Designing a minibinder against a DUF2019 protein

The target is a DUF2019 domain-containing protein from Bacillales.

Target sequence: MEINNLVENCIKSAIEFGVATYEAGESARKRNHLYDKNFKNFKTLKSLGSKGIDELEKLLEHSSDYVKYSAATHLLSVKEEKAKMVLNRLVSKPKGFGFNVDMLIIEWDQGNLREYLG

Starting binder sequence: MSEKELQEELERNFEQFINIIQKAREFAGKKSGGKGSEKRDEKYKKSFKKLEEEIKEELEKEKKKK

Folding the sequences together gives this model.
Amino acid sequence: MEINNLVENCIKSAIEFGVATYEAGESARKRNHLYDKNFKNFKTLKSLGSKGIDELEKLLEHSSDYVKYSAATHLLSVKEEKAKMVLNRLVSKPKGFGFNVDMLIIEWDQGNLREYLG
Amino acid sequence: MSEKELQEELERNFEQFINIIQKAREFAGKKSGGKGSEKRDEKYKKSFKKLEEEIKEELEKEKKKK
């Protein structure tokens, strides 16, 4: 799969998950499906090595907060300071999104997510 | 606008976060009931209270718009 297509899939899945979860109030089943799809997309992009990391860093500047969140989440293990700068700006966002960002940061600082997000 | 709506929003937000934690622990091969600390618990309490107030304000705001 071409990296540009994978990046577009990451953008699309991050927005789909974010909208379903924090705007549309979709069922837990659908939200979990979209979460897994999005997680797989970002893990696959990250697995490409430095090229994938470079693309994730570019996504930190995306216009969508949901894209920024997913990119920063998957950069925590390799660009911790930069990822946290983005995540910290997102904790103030409403509709429960900021709460979930804050919880991610707390769990990362506790060391509970290292293998999962590594 | 009701307490039922507030409870549902709180549960949805908490469920989403708990799902992430559960997936992380299963990936690491750890049993449920994971690692806790008083400092982590304190931060959780503060953040959860902030979320509860945020949702209450949003529900009141939407009620007035209608």

All structures and effects described here come from computation, and none has been measured by experiment.

1. What do F17Y and E58K do to the starting binder, whose position on the target is too uncertain to assign contacts? Result: The mutant ranks about the same, and the start remains the incumbent. Neither a hydroxyl in helix 1 nor the accompanying charge reversal in helix 2 settles its position.

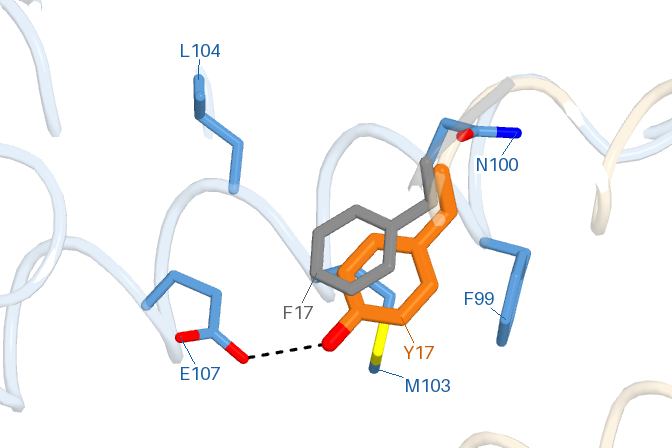
Binder mutation F17Y with target Phe99, Asn100 and Met103, showing the old side chain in gray, the new one in orange and target residues in blue. Throughout, dashed lines are the polar contacts of just the one model drawn; the text goes by what most predictions agree on, which may be fewer bonds.

2. How does E9N fare, replacing a helix 1 acid that has no assignable partner with a neutral amide? Result: It is predicted to be tolerated but brings no gain, and is not kept. The binder's placement stays uncertain.

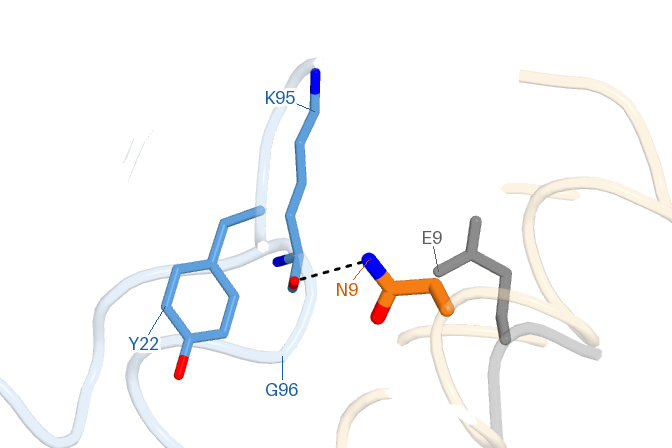
Binder mutation E9N with target Tyr22, Lys95 and Gly96.

3. What follows from K35I in the binder's loop and E54N in helix 2, both removing charges with no known partners? Result: The ranking is essentially unchanged, so the incumbent stays. No dependable interface emerges.

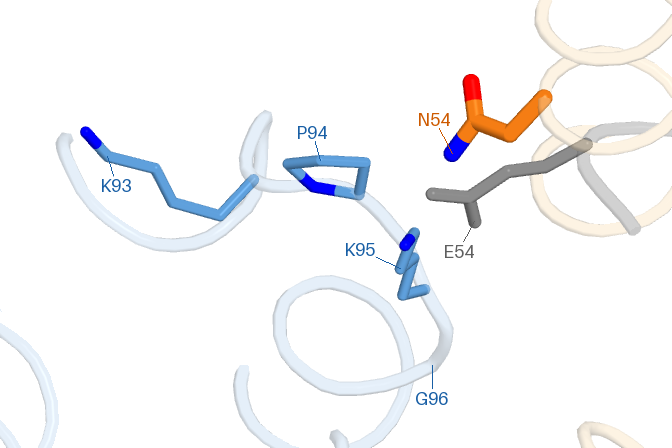
Binder mutation E54N with target Lys93, Pro94 and Lys95.

4. What happens with R12P and R25M in helix 1 plus F48M and L51Q in helix 2, all at sites without established contacts? Result: The mutant ranks worse and is dropped. Proline may disturb helix 1, but neither design offers reliable contacts to explain the difference.

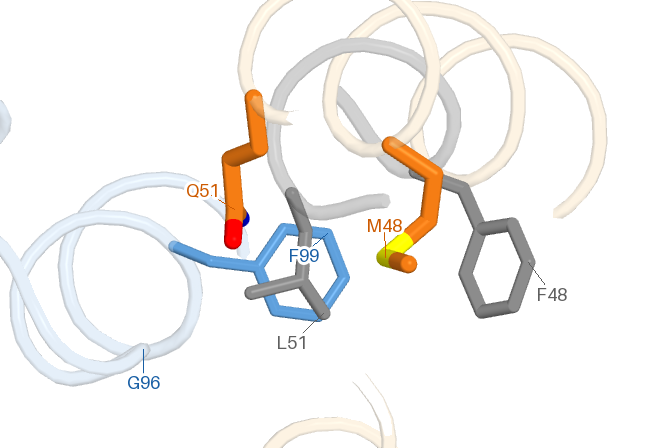
Binder mutations L51Q and F48M with target Gly96 and Phe99.

5. How does the binder respond to A28Y and E62R, which enlarge a helix 1 residue and reverse a helix 2 charge, neither with a known partner? Result: The pair is predicted to be damaging and is discarded. With placement still unresolved, the cause is unclear.

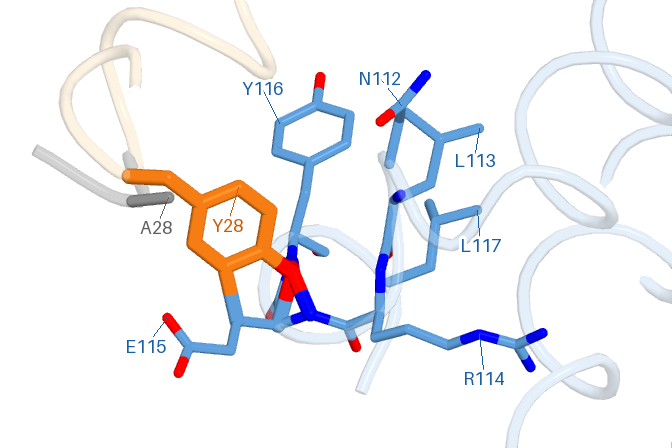
Binder mutation A28Y with target Asn112, Glu115 and Tyr116.

6. What comes of N13A in helix 1 together with K43R, K50R and E54Q in helix 2, again with no earlier contacts to go by? Result: The mutant ranks better and becomes the incumbent. A defined interface appears, in which binder Ala13 lies against target Gly96 and hydrogen-bonds through its backbone to target Asn100. Binder Arg43 and Arg50 form salt bridges with target Asp109 and Asp102 respectively, and Arg43 also touches target Ile106. Binder Gln54 hydrogen-bonds to the backbone of target Ser92. Alanine may let helix 1 approach closely while the arginines secure helix 2, although no single mutation can take the credit.

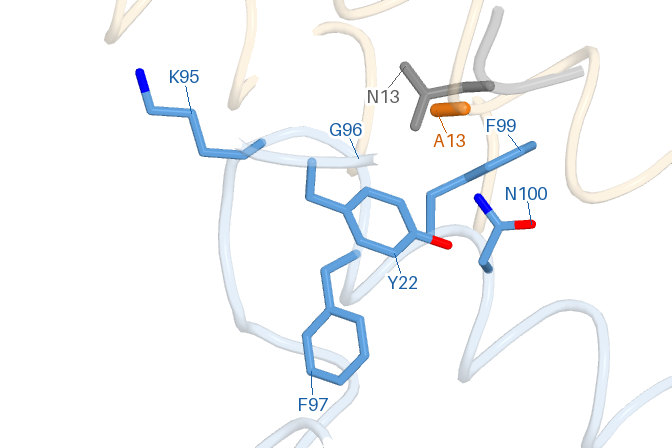
Binder mutation N13A with target Tyr22, Gly96 and Asn100.

7. Binder Glu9 rests against target Lys95, pairing with its charge and hydrogen-bonding to its backbone. What does shortening it with E9D do? Result: The mutant ranks level with the incumbent and is not adopted. Asp9 makes no lasting target contact, which suggests that the glutamate's interactions contribute little.

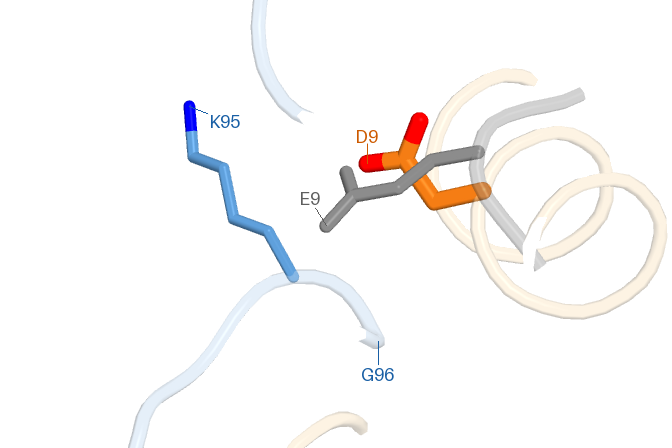
Binder mutation E9D with target Lys95 and Gly96.

8. In helix 1, binder Asn19 hydrogen-bonds to target Asn32, and binder Ile20 touches target Tyr35. What is the effect of N19Y and I20F? Result: The pair is predicted to be advantageous and is carried forward. Tyr19 lies along target Asn32, Tyr35 and Asp36, hydrogen-bonding to the last, while Phe20 reaches target Tyr35, Leu104, Leu113 and Tyr116. The rings probably cover this partly hydrophobic surface more fully. Elsewhere polar contacts shift: binder Glu58 gains a salt bridge to target Lys95, and binder Arg50 loses its bridge to target Asp102.

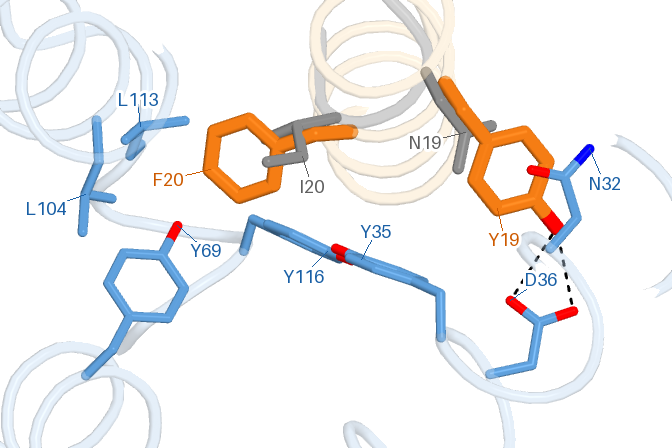
Binder mutations I20F and N19Y with target Asn32, Tyr35, Asp36, Leu104, Leu113 and Tyr116.

9. Binder Arg12 touches target Gly25 and Arg31, and binder Phe27 covers target Glu115 and Tyr116. On helix 2, Arg50 meets target Val91 and Ser92, and Glu58 pairs with target Lys95. How do R12W, F27L, R50D and E58T fare together? Result: The mutant ranks far worse and is rejected. It can no longer be placed reliably. A bulky tryptophan or an acid near target Asp102 could contribute, but the effects cannot be separated here.

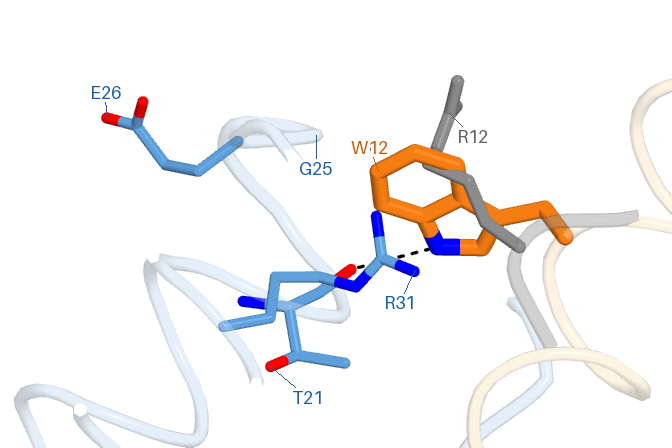
Binder mutation R12W with target Thr21, Gly25 and Arg31.

10. Binder Phe17 contacts target Met103, and its backbone hydrogen-bonds to target Asn100. What does F17M change? Result: The mutant is predicted to bind more tightly and takes over as incumbent. Met17 keeps those interactions and adds target Phe99. Binder Phe14 now also reaches target Phe99, and binder Phe20 and Ile21 meet target Met103, although binder Glu58 loses its salt bridge. Flexible methionine plausibly lets this hydrophobic cluster settle more closely than a rigid ring does.

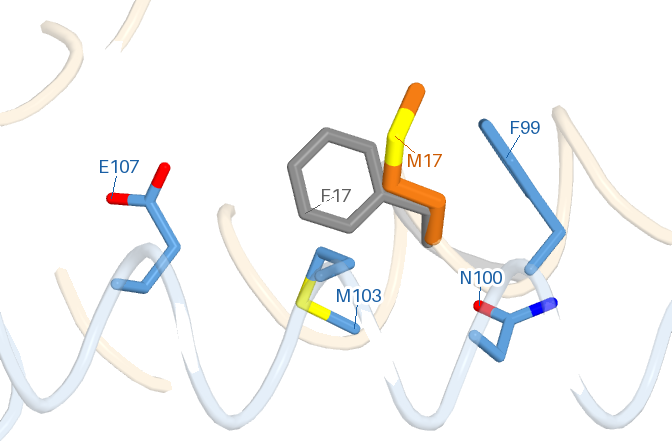
Binder mutation F17M with target Phe99, Asn100 and Met103.

11. Binder Ala13 sits by target Gly96 and Asn100, while binder Arg40 lies against target Ile106 and Gln110 and pairs with target Glu107. What do A13N and R40F do? Result: They are predicted to be severely damaging and are not kept. The defined interface disappears. Restoring asparagine may crowd a close approach to the target, but phenylalanine also forfeits a salt bridge, so either could be responsible.

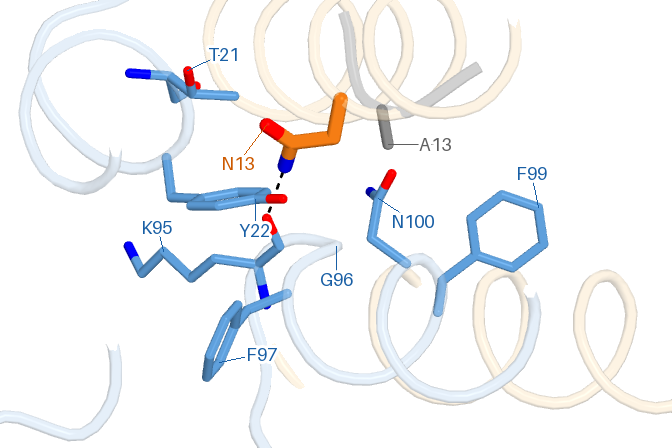
Binder mutation A13N with target Tyr22, Gly96 and Asn100.

12. Binder Phe27, late in helix 1, rests on target Glu115 and Tyr116. What does F27L do alone? Result: It ranks far worse, leaving the incumbent in place. Leu27 retains only target Tyr116, and binder Phe20 and Ile21 lose touch with target Met103. Leucine's branched shape may sit awkwardly and shift the helix, though the contacts hardly explain so large a drop.

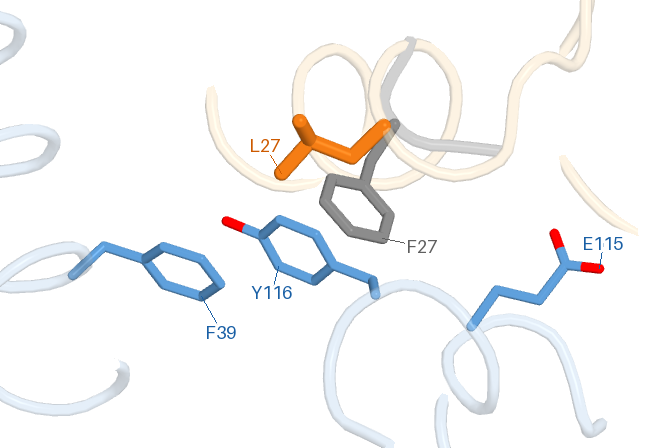
Binder mutation F27L with target Glu115 and Tyr116.

13. Binder Arg12 lies against target Gly25 and the similarly charged target Arg31. Binder Arg50 hydrogen-bonds to the backbone of target Val91 and, in this incumbent, again pairs with target Asp102. How do R12N and R50E fare? Result: Weaker binding is predicted, and the pair is dropped. Asn12 hydrogen-bonds to target Arg31, but Glu50 finds no stable partner, and binder Phe14 and Met17 lose target Phe99. The charge reversal near target Asp102 may cost more than any relief of repulsion at position 12 returns.

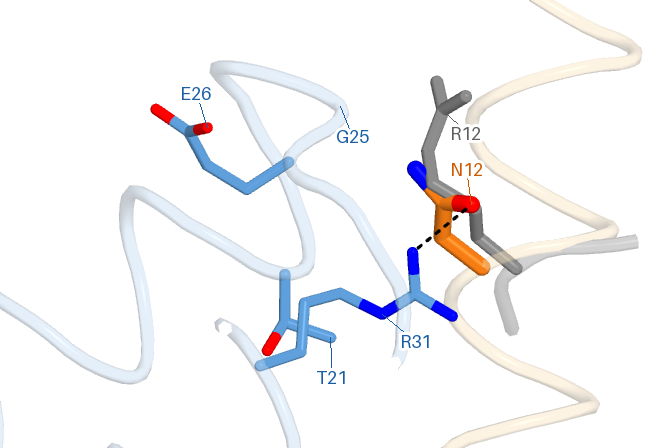
Binder mutation R12N with target Gly25 and Arg31.

14. Binder Lys23 touches target Tyr35 and Tyr116 and forms a salt bridge with target Asp36. Binder Ser47 sits against target Phe99 and Asp102, hydrogen-bonding to the acid. What follows from K23Y and S47I? Result: The mutant ranks far worse and is set aside. Its placement becomes uncertain. Both mutations put bulkier, less polar groups beside target aspartates, which may remove useful pairing and cause crowding.

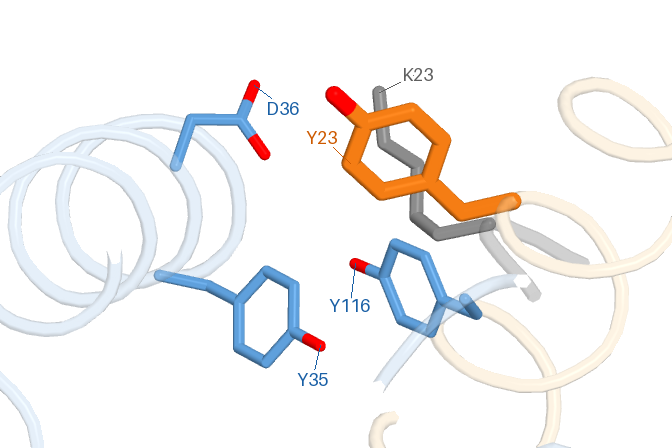
Binder mutation K23Y with target Tyr35, Asp36 and Tyr116.

15. Binder Tyr19 spans target Asn32, Tyr35 and Asp36, with a hydrogen bond to the aspartate. What happens with Y19W? Result: Much weaker binding is predicted, so tyrosine stays. The mutant has no trustworthy position on the target. Tryptophan is broader and lacks the hydroxyl, suggesting that this site depends on shape or hydrogen-bond geometry as well as an aromatic ring.

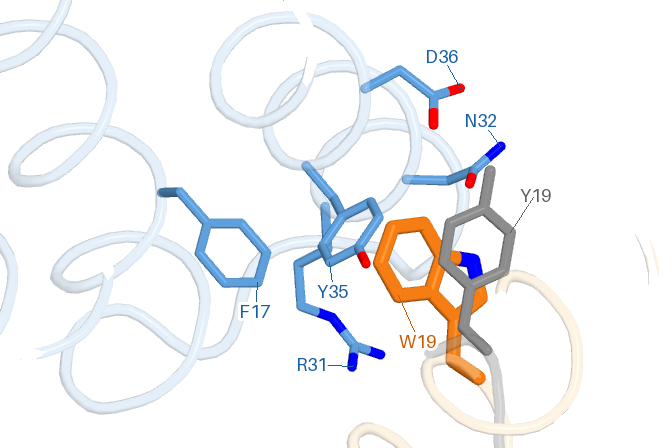
Binder mutation Y19W with target Asn32, Tyr35 and Asp36.

16. Binder Gln16 lies against target Phe17 and Thr21, and binder Ala24 against target Tyr116. What do Q16N and A24K do to helix 1's fit? Result: The pair is predicted to be highly damaging and is discarded. No reliable interface remains. Asparagine may fall short of glutamine's partners, or lysine may be too long for the space that alanine occupies.

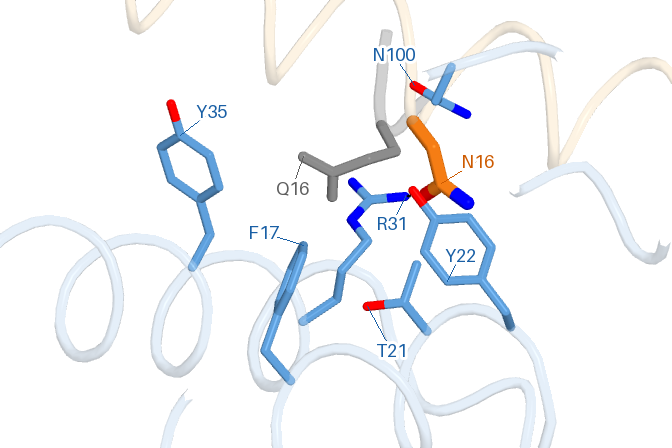
Binder mutation Q16N with target Phe17 and Thr21.

17. Binder Phe20 nestles among target Tyr35, Met103, Leu104, Leu113 and Tyr116. Binder Arg40 touches target Ile106 and Gln110 and pairs with target Glu107. How do F20W and R40M compare? Result: The mutant ranks worse, and the incumbent holds. Trp20 gains target Glu107 and a hydrogen bond to target Asn100 but loses target Tyr116, while Met40 keeps only target Gln110. The missing salt bridge or the altered ring fit may outweigh the new hydrogen bond.

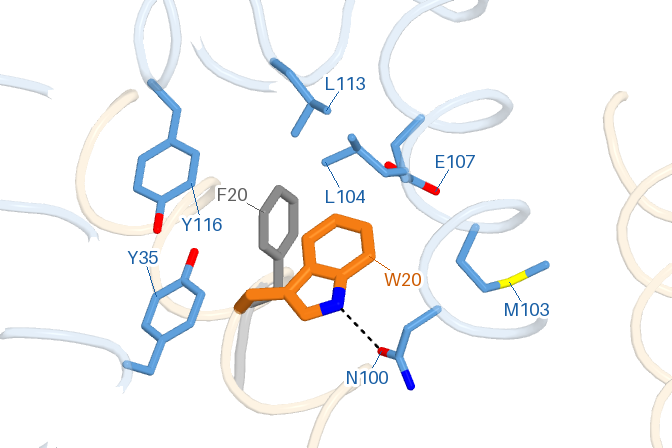
Binder mutation F20W with target Tyr35, Asn100, Met103, Leu104 and Tyr116.

18. Binder Glu9 now simply rests against target Lys95, while binder Phe27 still covers target Glu115 and Tyr116. What comes of E9I and F27A? Result: The mutant ranks better, and both mutations are kept. Ile9 and Ala27 retain those same partners. Binder Met1 and Leu10 also reach target Lys95, and binder Arg12 hydrogen-bonds to the backbone of target Thr21. Isoleucine may suit the hydrocarbon stem of the lysine, and compact alanine may fit where leucine does not. Their separate contributions are unknown, but the ring at position 27 appears dispensable.

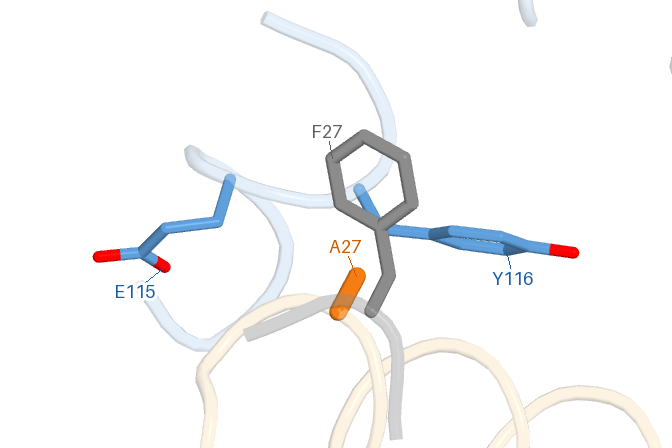
Binder mutation F27A with target Glu115 and Tyr116.

19. Binder Leu10, Ala28 and Phe48 touch target Lys95, Glu115 and Phe99 respectively, and binder Glu15 forms a salt bridge with target Arg31. What is the effect of L10V, E15K, A28V and F48E? Result: The mutant ranks far worse and is not retained. Val10 and Glu48 lose steady contact, Lys15 only grazes target Arg31, and Val28 still meets target Glu115. Binder Phe14 also leaves target Phe99. The broken charge pair and reduced hydrophobic cover are plausible causes, though neither is isolated.

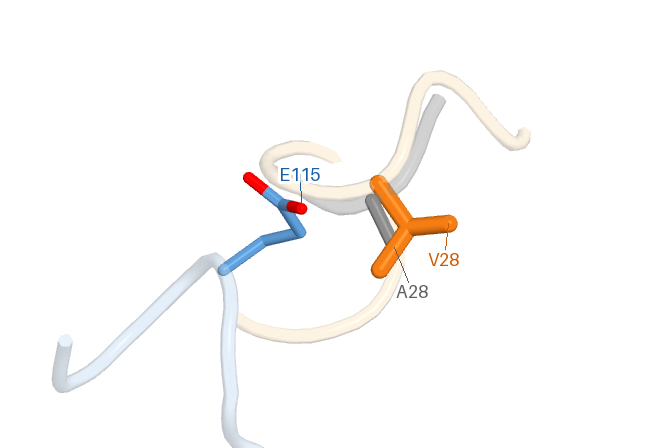
Binder mutation A28V with target Glu115.

The best design overall is mutant 18, which ranks far better than the start and has a confidently predicted interface. It carries E9I, N13A, F17M, N19Y, I20F, F27A, K43R, K50R and E54Q.

Final binder sequence: MSEKELQEILERAFEQMIYFIQKAREAAGKKSGGKGSEKRDERYKKSFKRLEEQIKEELEKEKKKK

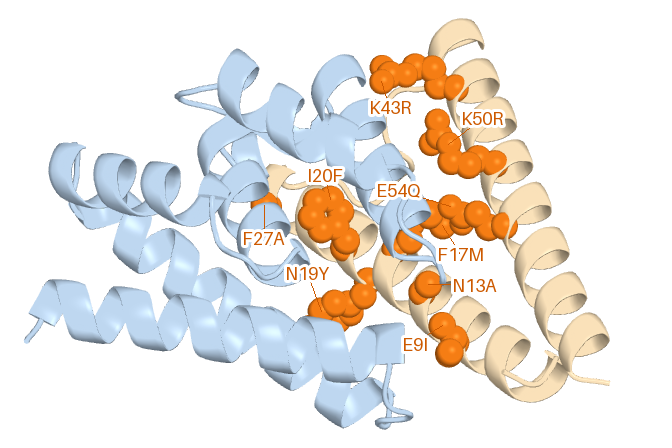
The whole final complex, with the target in pale blue, the binder in pale orange and side chains that differ from the start as orange spheres.

The predictions favor a binder whose helix 1 supplies a closely fitted hydrophobic center. This means flexible Met17 against target Phe99 and Met103, aromatic Phe20 among target Tyr35, Leu104, Leu113 and Tyr116, and Tyr19 hydrogen-bonding to target Asp36. Small residues appear to suit binder position 13, facing target Gly96, and positions 24 and 27, facing target Tyr116. Nonpolar side chains extend the interface, with binder Ile9 and Leu10 along target Lys95, and binder Phe14, Phe48 and Leu51 around target Phe99.

Around that center, the favored design complements the target's charges. Binder Glu15 pairs with target Arg31, and binder Lys23 with target Asp36. On helix 2, Arg40, Arg43 and Arg50 meet target Glu107, Asp109 and Asp102 respectively, while small, polar binder Ser47 hydrogen-bonds to the last of these.

The clearest substitutions to avoid are tryptophan at binder position 19 and leucine at 27, each predicted to be very damaging alone. With less certainty, because they come from combined mutations, the predictions also disfavor enlarging positions 13, 24 or 47, reversing the charge at 15 or 50, removing it at 23 or 40, and placing an acid at 48.